# Fitting an antibody to the charged helices of a YlxR domain

Lysine and arginine pose a double problem for a binder. Their charged tips need water or a polar partner, while the carbon chains beneath can pack like hydrophobic groups. The site on this target, a bacterial YlxR domain-containing protein, mixed both residues with acidic and nonpolar side chains across a largely helical surface, and an antibody Fv had to accommodate them all.

Target sequence: MKVKKIPLRMCTGCMEMKPKKELIRVVRSQDGEVSMDLTGKKSGRGAYICKDIECLEKAFKTKRLSRNLDAVIDEEIYNRLREEIINE

Starting Fv: VH: QVQLQESGAGLVKPSETLSLTCGVAGGSMSDALYSWIRQPPGKGLEWIGEIDDDGSTLYNPSLKSRVTISVDTSKSQFSLKLSSVTAADTAVYYCARIEIELFSYIGEAYWGQGTLVTVSS VL: DIQMTQSPSILSASVGDRVTITCRASQSIYKNLAWYQQKPGKAPTLVIYDASTLQSGVPSRFSGTESGTEFTLTISSLQPDDFATYYCQQYLGAVLTFGQGTKLEIK

Predicted starting complex, target first:
């Protein structure tokens, strides 16, 4: 049986490489809007975080999430992302 | 009240490793980022990279293959290693503390005095 | 990488003058810009962050403004202590970049 290579991405919270399926993709659209991409189908610049409030808070507090997206993530967007992780 | 101080050898031979330590006094290392910045004599500032109190790093891609930044919170210190140095790495090296809050990024609010490192045979 | 183009490289002025220094970002950085002052032989000191917010202890004659990708540091009435080199820095991107500096000299 052949072992498949699993795509890895870096979590912007803990800065560790993780399997892509264990991460949440956050996307900046061409309009500059930031949202979660739960389906992988949203177009735009993406950044990744673990499905974990601690990683979201760290990625946001250090500005590494916004820095990876080249985008501003304000309190309203942060709160929406936080709620989506909690309700998952 | 936060104070930063660089220390390390001021002279490094080509192809060897530049190694500096920054001591942090007057506050907790938490809730901040710590950075290294360098300035060649008579030239501008170059960001080398940063580290948080958990040891997570981000590096300037132009230096990434040669840079290691480390933190030791028990000693209130963080460090820089730059391998395979050349004369182009001669610069004043600064350590700095980046003040952060949940919705605000204040930039490098506290700097060390800087230390000149010369790369020479 | 986000590039910061700073102008002028050298600015000659007299005490009491109003001076302006400009940085242009290669893309939108919103308000993610800081200004630093550096005197010879000294470390840089933070003057302004978030494009327009004065750092604690900075005199009110310093101000920052932004329009699109263009950022301006203004000193409304130049004092002898203000002759220094000034740098902008963007912190929107993963890689932090500085402008090349503006040396403010006595005329």

All structures and binding effects described here were predicted by computation, and none was measured. Each mutant was compared with the parent, meaning the best design up to that point. Residues are numbered sequentially along each chain, without an antibody numbering scheme.

## Hydrophobic contacts in CDR-L3 and CDR-H3

The takeaway for light-chain L92I was that predicted binding deteriorated. In the parent, this CDR-L3 leucine rested against D70 and A71 in a target loop. Isoleucine has the same volume but branches closer to the backbone, which may have suited that space less well. The mutant could not be placed reliably, so its contacts were unknown.

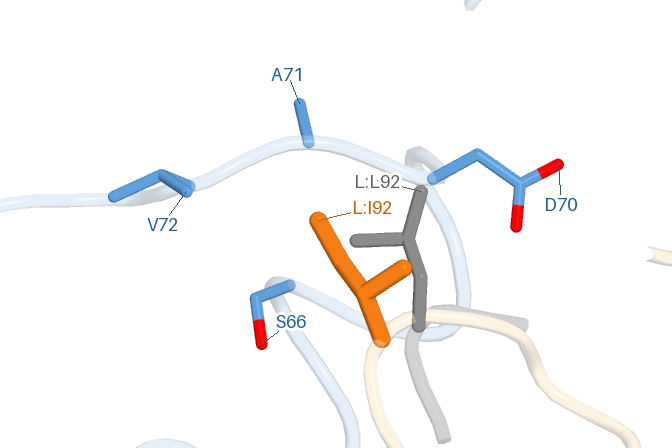
Light-chain L92I near target S66, D70, A71 and V72, with the old side chain in gray, the new one in orange and target residues in blue. Throughout, dashed lines are the polar contacts of just the one model drawn; the text counts only contacts that most of the models share.

With light-chain L92F, the binder was expected to engage the target less readily. A rigid aromatic ring replaced the leucine that had met target D70 and A71, and no dependable arrangement emerged. Together with the isoleucine result, this suggested that shape mattered here as well as hydrophobicity. Leucine stayed.

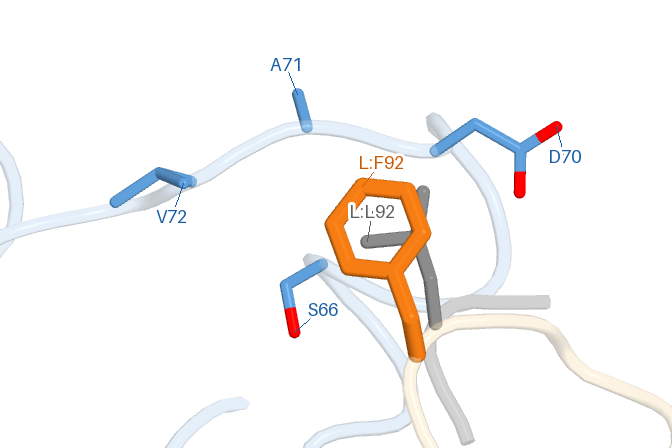
Light-chain L92F beside target S66, D70, A71 and V72.

Set against the parent, heavy-chain F103L bound more weakly in the prediction. The CDR-H3 phenylalanine had lain against target F60 and E75, both in helices. Leucine offers a smaller surface and no ring to pair with F60, a plausible cost, although the mutant's geometry was too uncertain to confirm it.

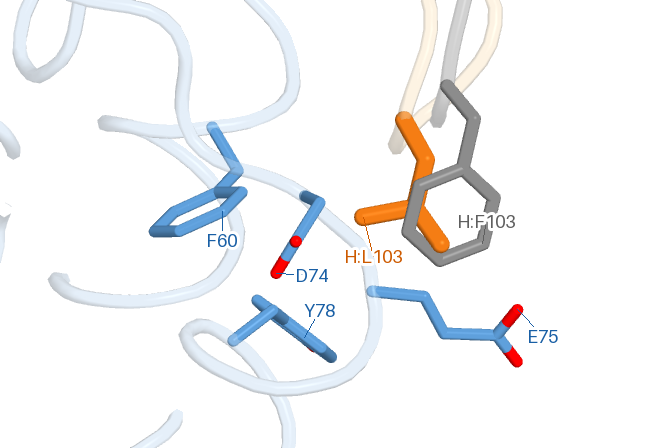
Heavy-chain F103L with target F60, D74, E75 and Y78.

## CDR-H2 and CDR-H3 along the basic surface

The binder bearing heavy-chain S56G outperformed the parent in predicted binding. The CDR-H2 serine had hydrogen-bonded to the backbone of target C14 and touched M15. Glycine gave up those contacts but kept its own backbone hydrogen bond to target R64, and heavy-chain L58 now packed against that arginine. Removing the side chain may have let the loop settle more comfortably, outweighing the lost hydrogen bond. This mutant became the parent.

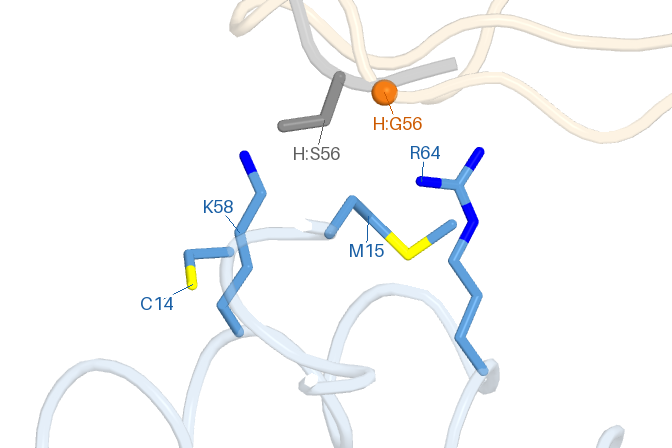
Heavy-chain S56G among target C14, M15, K58 and R64.

For heavy-chain S104E, computed affinity roughly matched the parent's. The CDR-H3 serine only grazed target K63, and glutamate did the same, forming no salt bridge despite its complementary charge. Elsewhere, heavy-chain L58 gained contact with target M15, while heavy-chain D52 lost its salt bridge to target K58. The mutation was not kept.

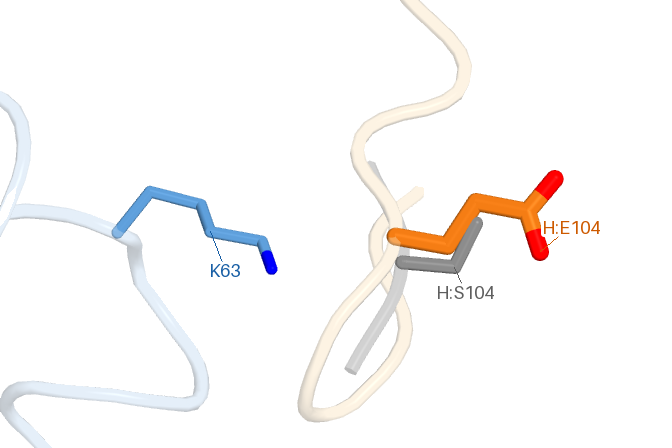
Heavy-chain S104E next to target K63.

According to the model, heavy-chain D53Q probably left recognition of the target intact. The CDR-H2 aspartate had formed a salt bridge with target K58, whereas glutamine found no lasting partner. Packing was also lost between heavy-chain D52 and target K58, and between heavy-chain F103 and target Y78. Because heavy-chain D52 and D54 also paired with that lysine, the charge at position 53 may have been redundant. The parent remained unchanged.

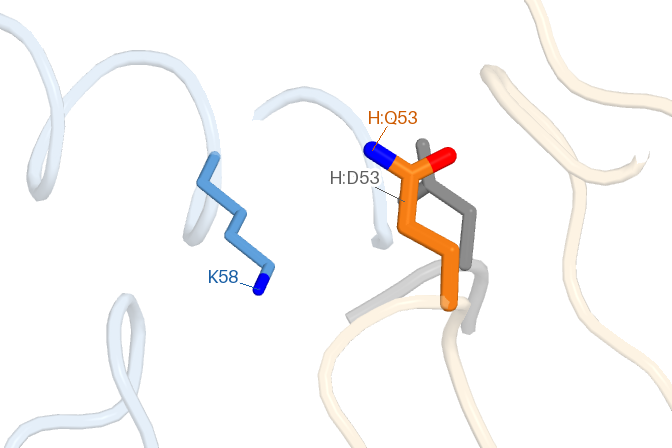
Heavy-chain D53Q next to target K58.

## Around target R64 and R67

The verdict on light-chain A94L was that predicted binding improved greatly. The CDR-L3 alanine had held target R67 through backbone hydrogen bonds. Leucine lost the backbone-to-backbone bond, but its main chain still hydrogen-bonded to R67, and it added packing against target R67 and N68. The longer side chain probably covered surface that a methyl group could not reach, since even arginine offers a hydrocarbon stretch to lean on. The mutation was carried forward alongside heavy-chain S56G.

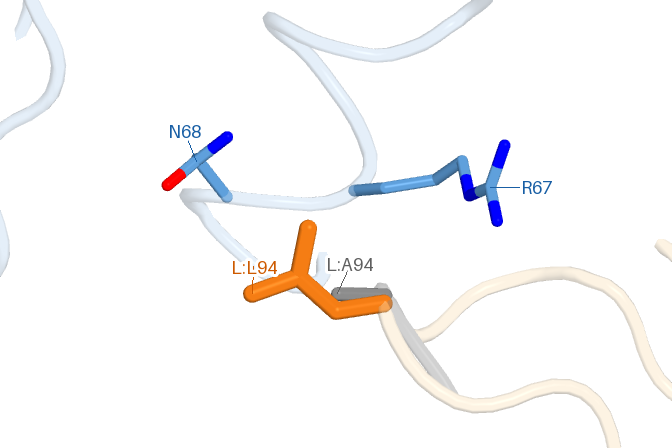
Light-chain A94L with target R67 and N68.

Carrying heavy-chain D52Y, the binder was predicted to engage the target far less readily. The CDR-H2 aspartate had packed against target K58 and formed salt bridges with K58 and R64. Tyrosine instead leaned on target T62, and its neighbours changed partners too. Heavy-chain L33 lost contact with T62, while heavy-chain E50 and D53 lost their salt bridges to R64 and K58, respectively.

New contacts did appear: a salt bridge from heavy-chain D54 to target R64, a backbone hydrogen bond from heavy-chain E101 to target K63, and packing of light-chain L96 against target R67. They apparently could not compensate for putting a bulky neutral ring into a network of charges.

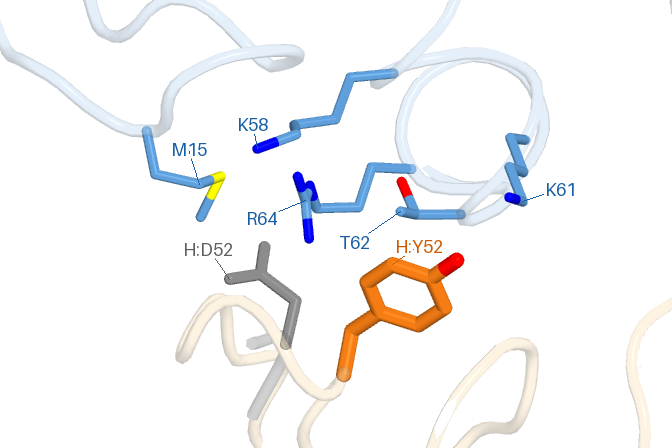
Heavy-chain D52Y among target M15, K58, K61, T62 and R64.

Compared with the parent, heavy-chain L58G was modelled as a much weaker binder. This CDR-H2 leucine had nestled against target M15 and R64. The mutant's position on the target was unresolved, but glycine has no side chain to supply that packing, and it may also have loosened the local backbone.

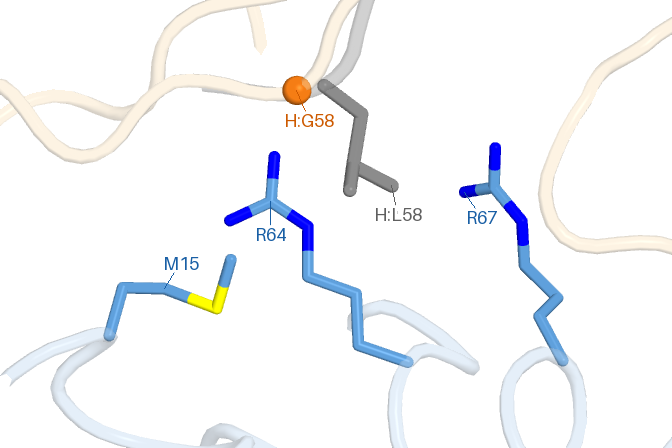
Heavy-chain L58G laid onto the parent's pose, with target M15, R64 and R67.

The binder bearing heavy-chain D52Q fell far short of the parent in the predictions. No trustworthy structure showed what replaced the aspartate's salt bridges to target K58 and R64. Glutamine is polar and much slimmer than tyrosine, so bulk alone seemed an unlikely explanation for both results. The shared loss of a short, negatively charged side chain fitted better.

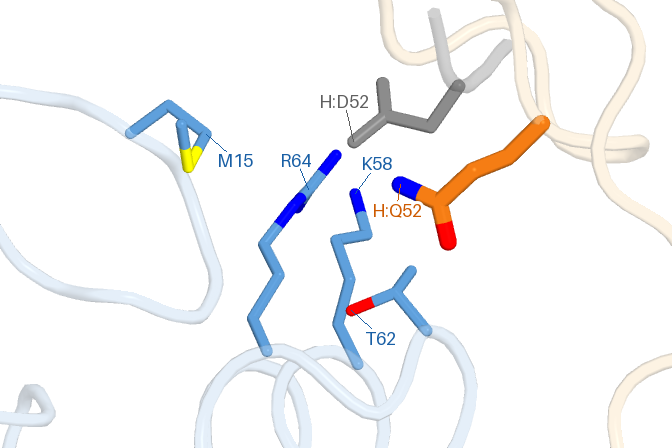
Heavy-chain D52Q with target M15, K58, T62 and R64.

With heavy-chain L58Y, computed affinity dropped sharply relative to the parent. Tyrosine may have been too large or too polar for leucine's place against target M15 and R64, though its own contacts could not be assigned. With glycine also disfavored, the position appeared to need a medium-sized hydrophobic group. Leucine was retained.

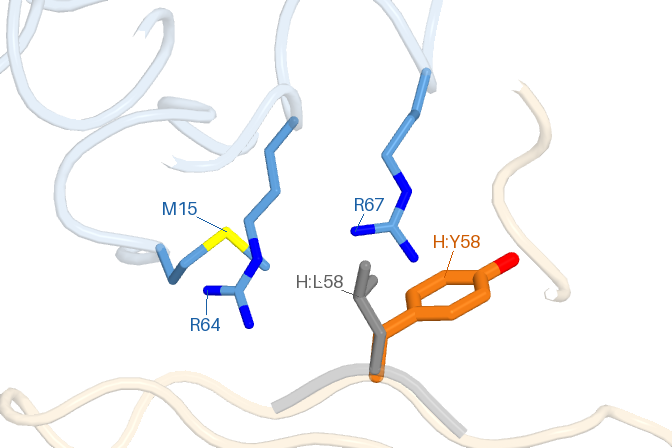
Heavy-chain L58Y superimposed on the parent's pose, with target M15, R64 and R67.

## Along the CDR-H3 and CDR-L3 loops

Per the model, heavy-chain G107P probably enhanced recognition of the target. Neither glycine nor proline made sustained contact with it, but nearby heavy-chain Y105 gained packing against target T62. Proline restricts backbone motion, so it may have helped indirectly by holding CDR-H3 in a shape suited to the site. This mutant became the parent.

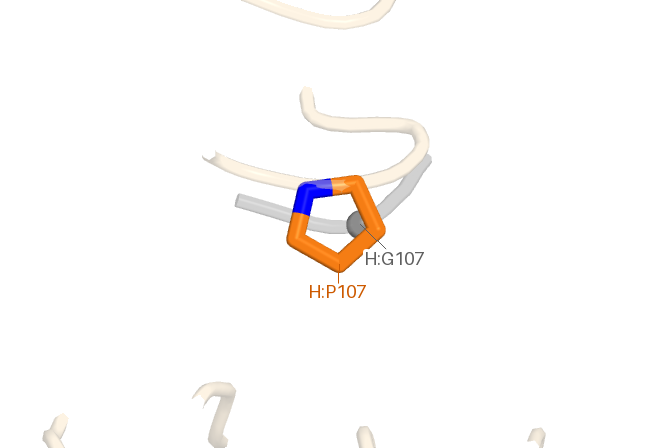
Heavy-chain G107P, with no target residue close enough to be drawn.

The upshot of light-chain G93E was that predicted binding worsened. The backbone hydrogen bond from this CDR-L3 position to target R67 survived, and heavy-chain D52 gained packing against target R64. However, the new carboxylate sat close to target D70. Repulsion between these like charges was the likely cost, even on a site rich in basic residues.

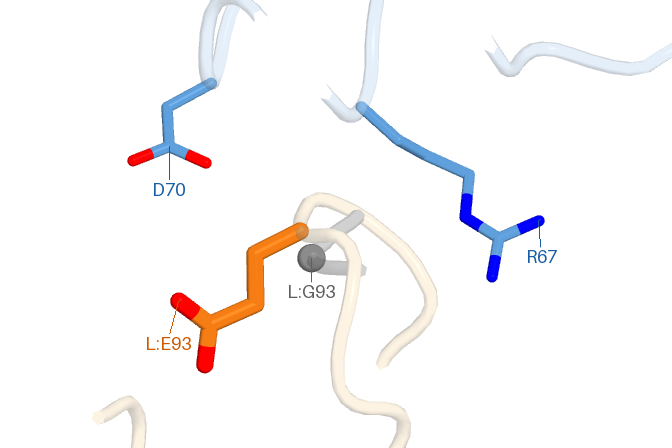
Light-chain G93E near target R67 and D70.

Given heavy-chain Y105F, the binder was expected to hold the target about as before. Phenylalanine lay against target T62 and K63 just as tyrosine had, suggesting that the ring did the work at this CDR-H3 position and the hydroxyl added little. The parent kept its tyrosine.

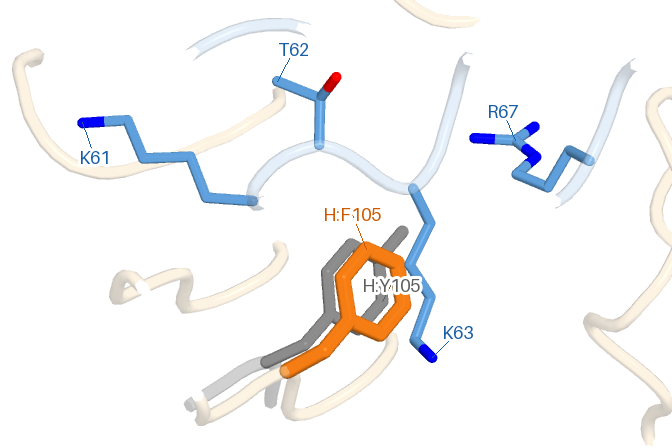
Heavy-chain Y105F with target K61, T62, K63 and R67.

## CDR-H2 and CDR-H1 beside the target helices

Next to the parent, heavy-chain I51Y was predicted to bind more weakly. Both the old and new CDR-H2 residues merely brushed target R64, so the contacts did not explain the difference. The larger ring may have disturbed packing within the antibody itself.

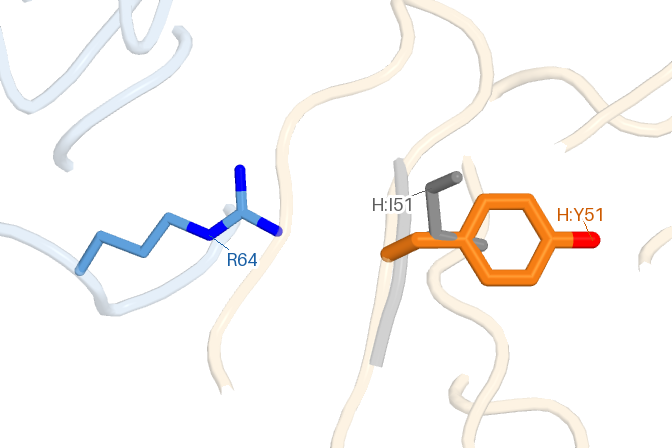
Heavy-chain I51Y near target R64.

The binder bearing heavy-chain D31E performed much like the parent in the calculations. Either acid at this CDR-H1 position formed a salt bridge with target K61, whose flexible side chain presumably accommodated glutamate's extra length. The aspartate stayed.

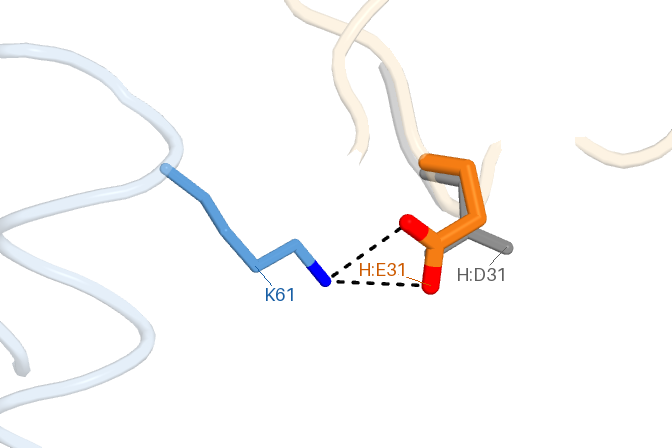
Heavy-chain D31E beside target K61.

## What the target wants from a binder

The best design overall combined heavy-chain S56G and G107P with light-chain A94L. It was predicted to bind far better than the starting Fv, and its interface was modelled with confidence.

Final Fv: VH: QVQLQESGAGLVKPSETLSLTCGVAGGSMSDALYSWIRQPPGKGLEWIGEIDDDGGTLYNPSLKSRVTISVDTSKSQFSLKLSSVTAADTAVYYCARIEIELFSYIPEAYWGQGTLVTVSS VL: DIQMTQSPSILSASVGDRVTITCRASQSIYKNLAWYQQKPGKAPTLVIYDASTLQSGVPSRFSGTESGTEFTLTISSLQPDDFATYYCQQYLGLVLTFGQGTKLEIK

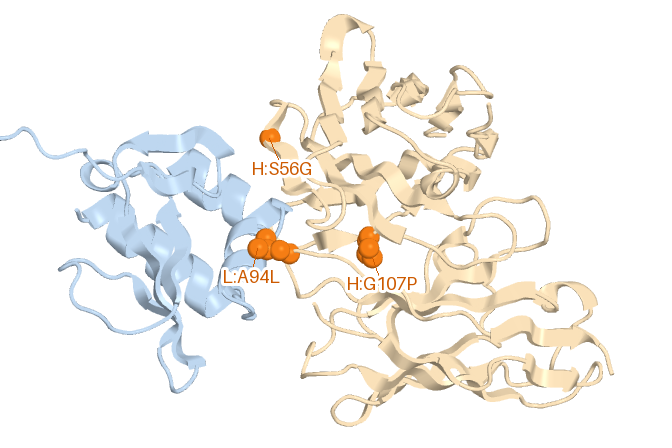
The whole final complex, with the target in pale blue, the binder in pale orange and side chains that differ from the start as orange spheres.

The predictions favored acidic side chains directly facing the target's positive charges. Heavy-chain D52, paired with target K58 and R64, tolerated neither neutral replacement. Heavy-chain D53 was more forgiving, and either acid served at heavy-chain position 31 opposite target K61. Heavy-chain E50 paired with target R64 and R67, and heavy-chain D54 with target K58, though neither was mutated.

Around those charges, the predictions preferred well-fitted hydrophobic groups: leucine at heavy-chain 58 against target M15 and R64, at light-chain 92 against target D70 and A71, and at light-chain 94 against target R67 and N68. Phenylalanine suited heavy-chain 103 beside target F60, while tyrosine or phenylalanine served at heavy-chain 105. Glycine at heavy-chain 56 and proline at heavy-chain 107 were also favored, probably for their effects on loop shape.

The changes to avoid, on this computed evidence, were neutralizing heavy-chain D52, reshaping the leucines at heavy-chain 58 and light-chain 92, trading the ring at heavy-chain 103 for leucine, putting tyrosine at heavy-chain 51, and bringing a negative charge close to target D70.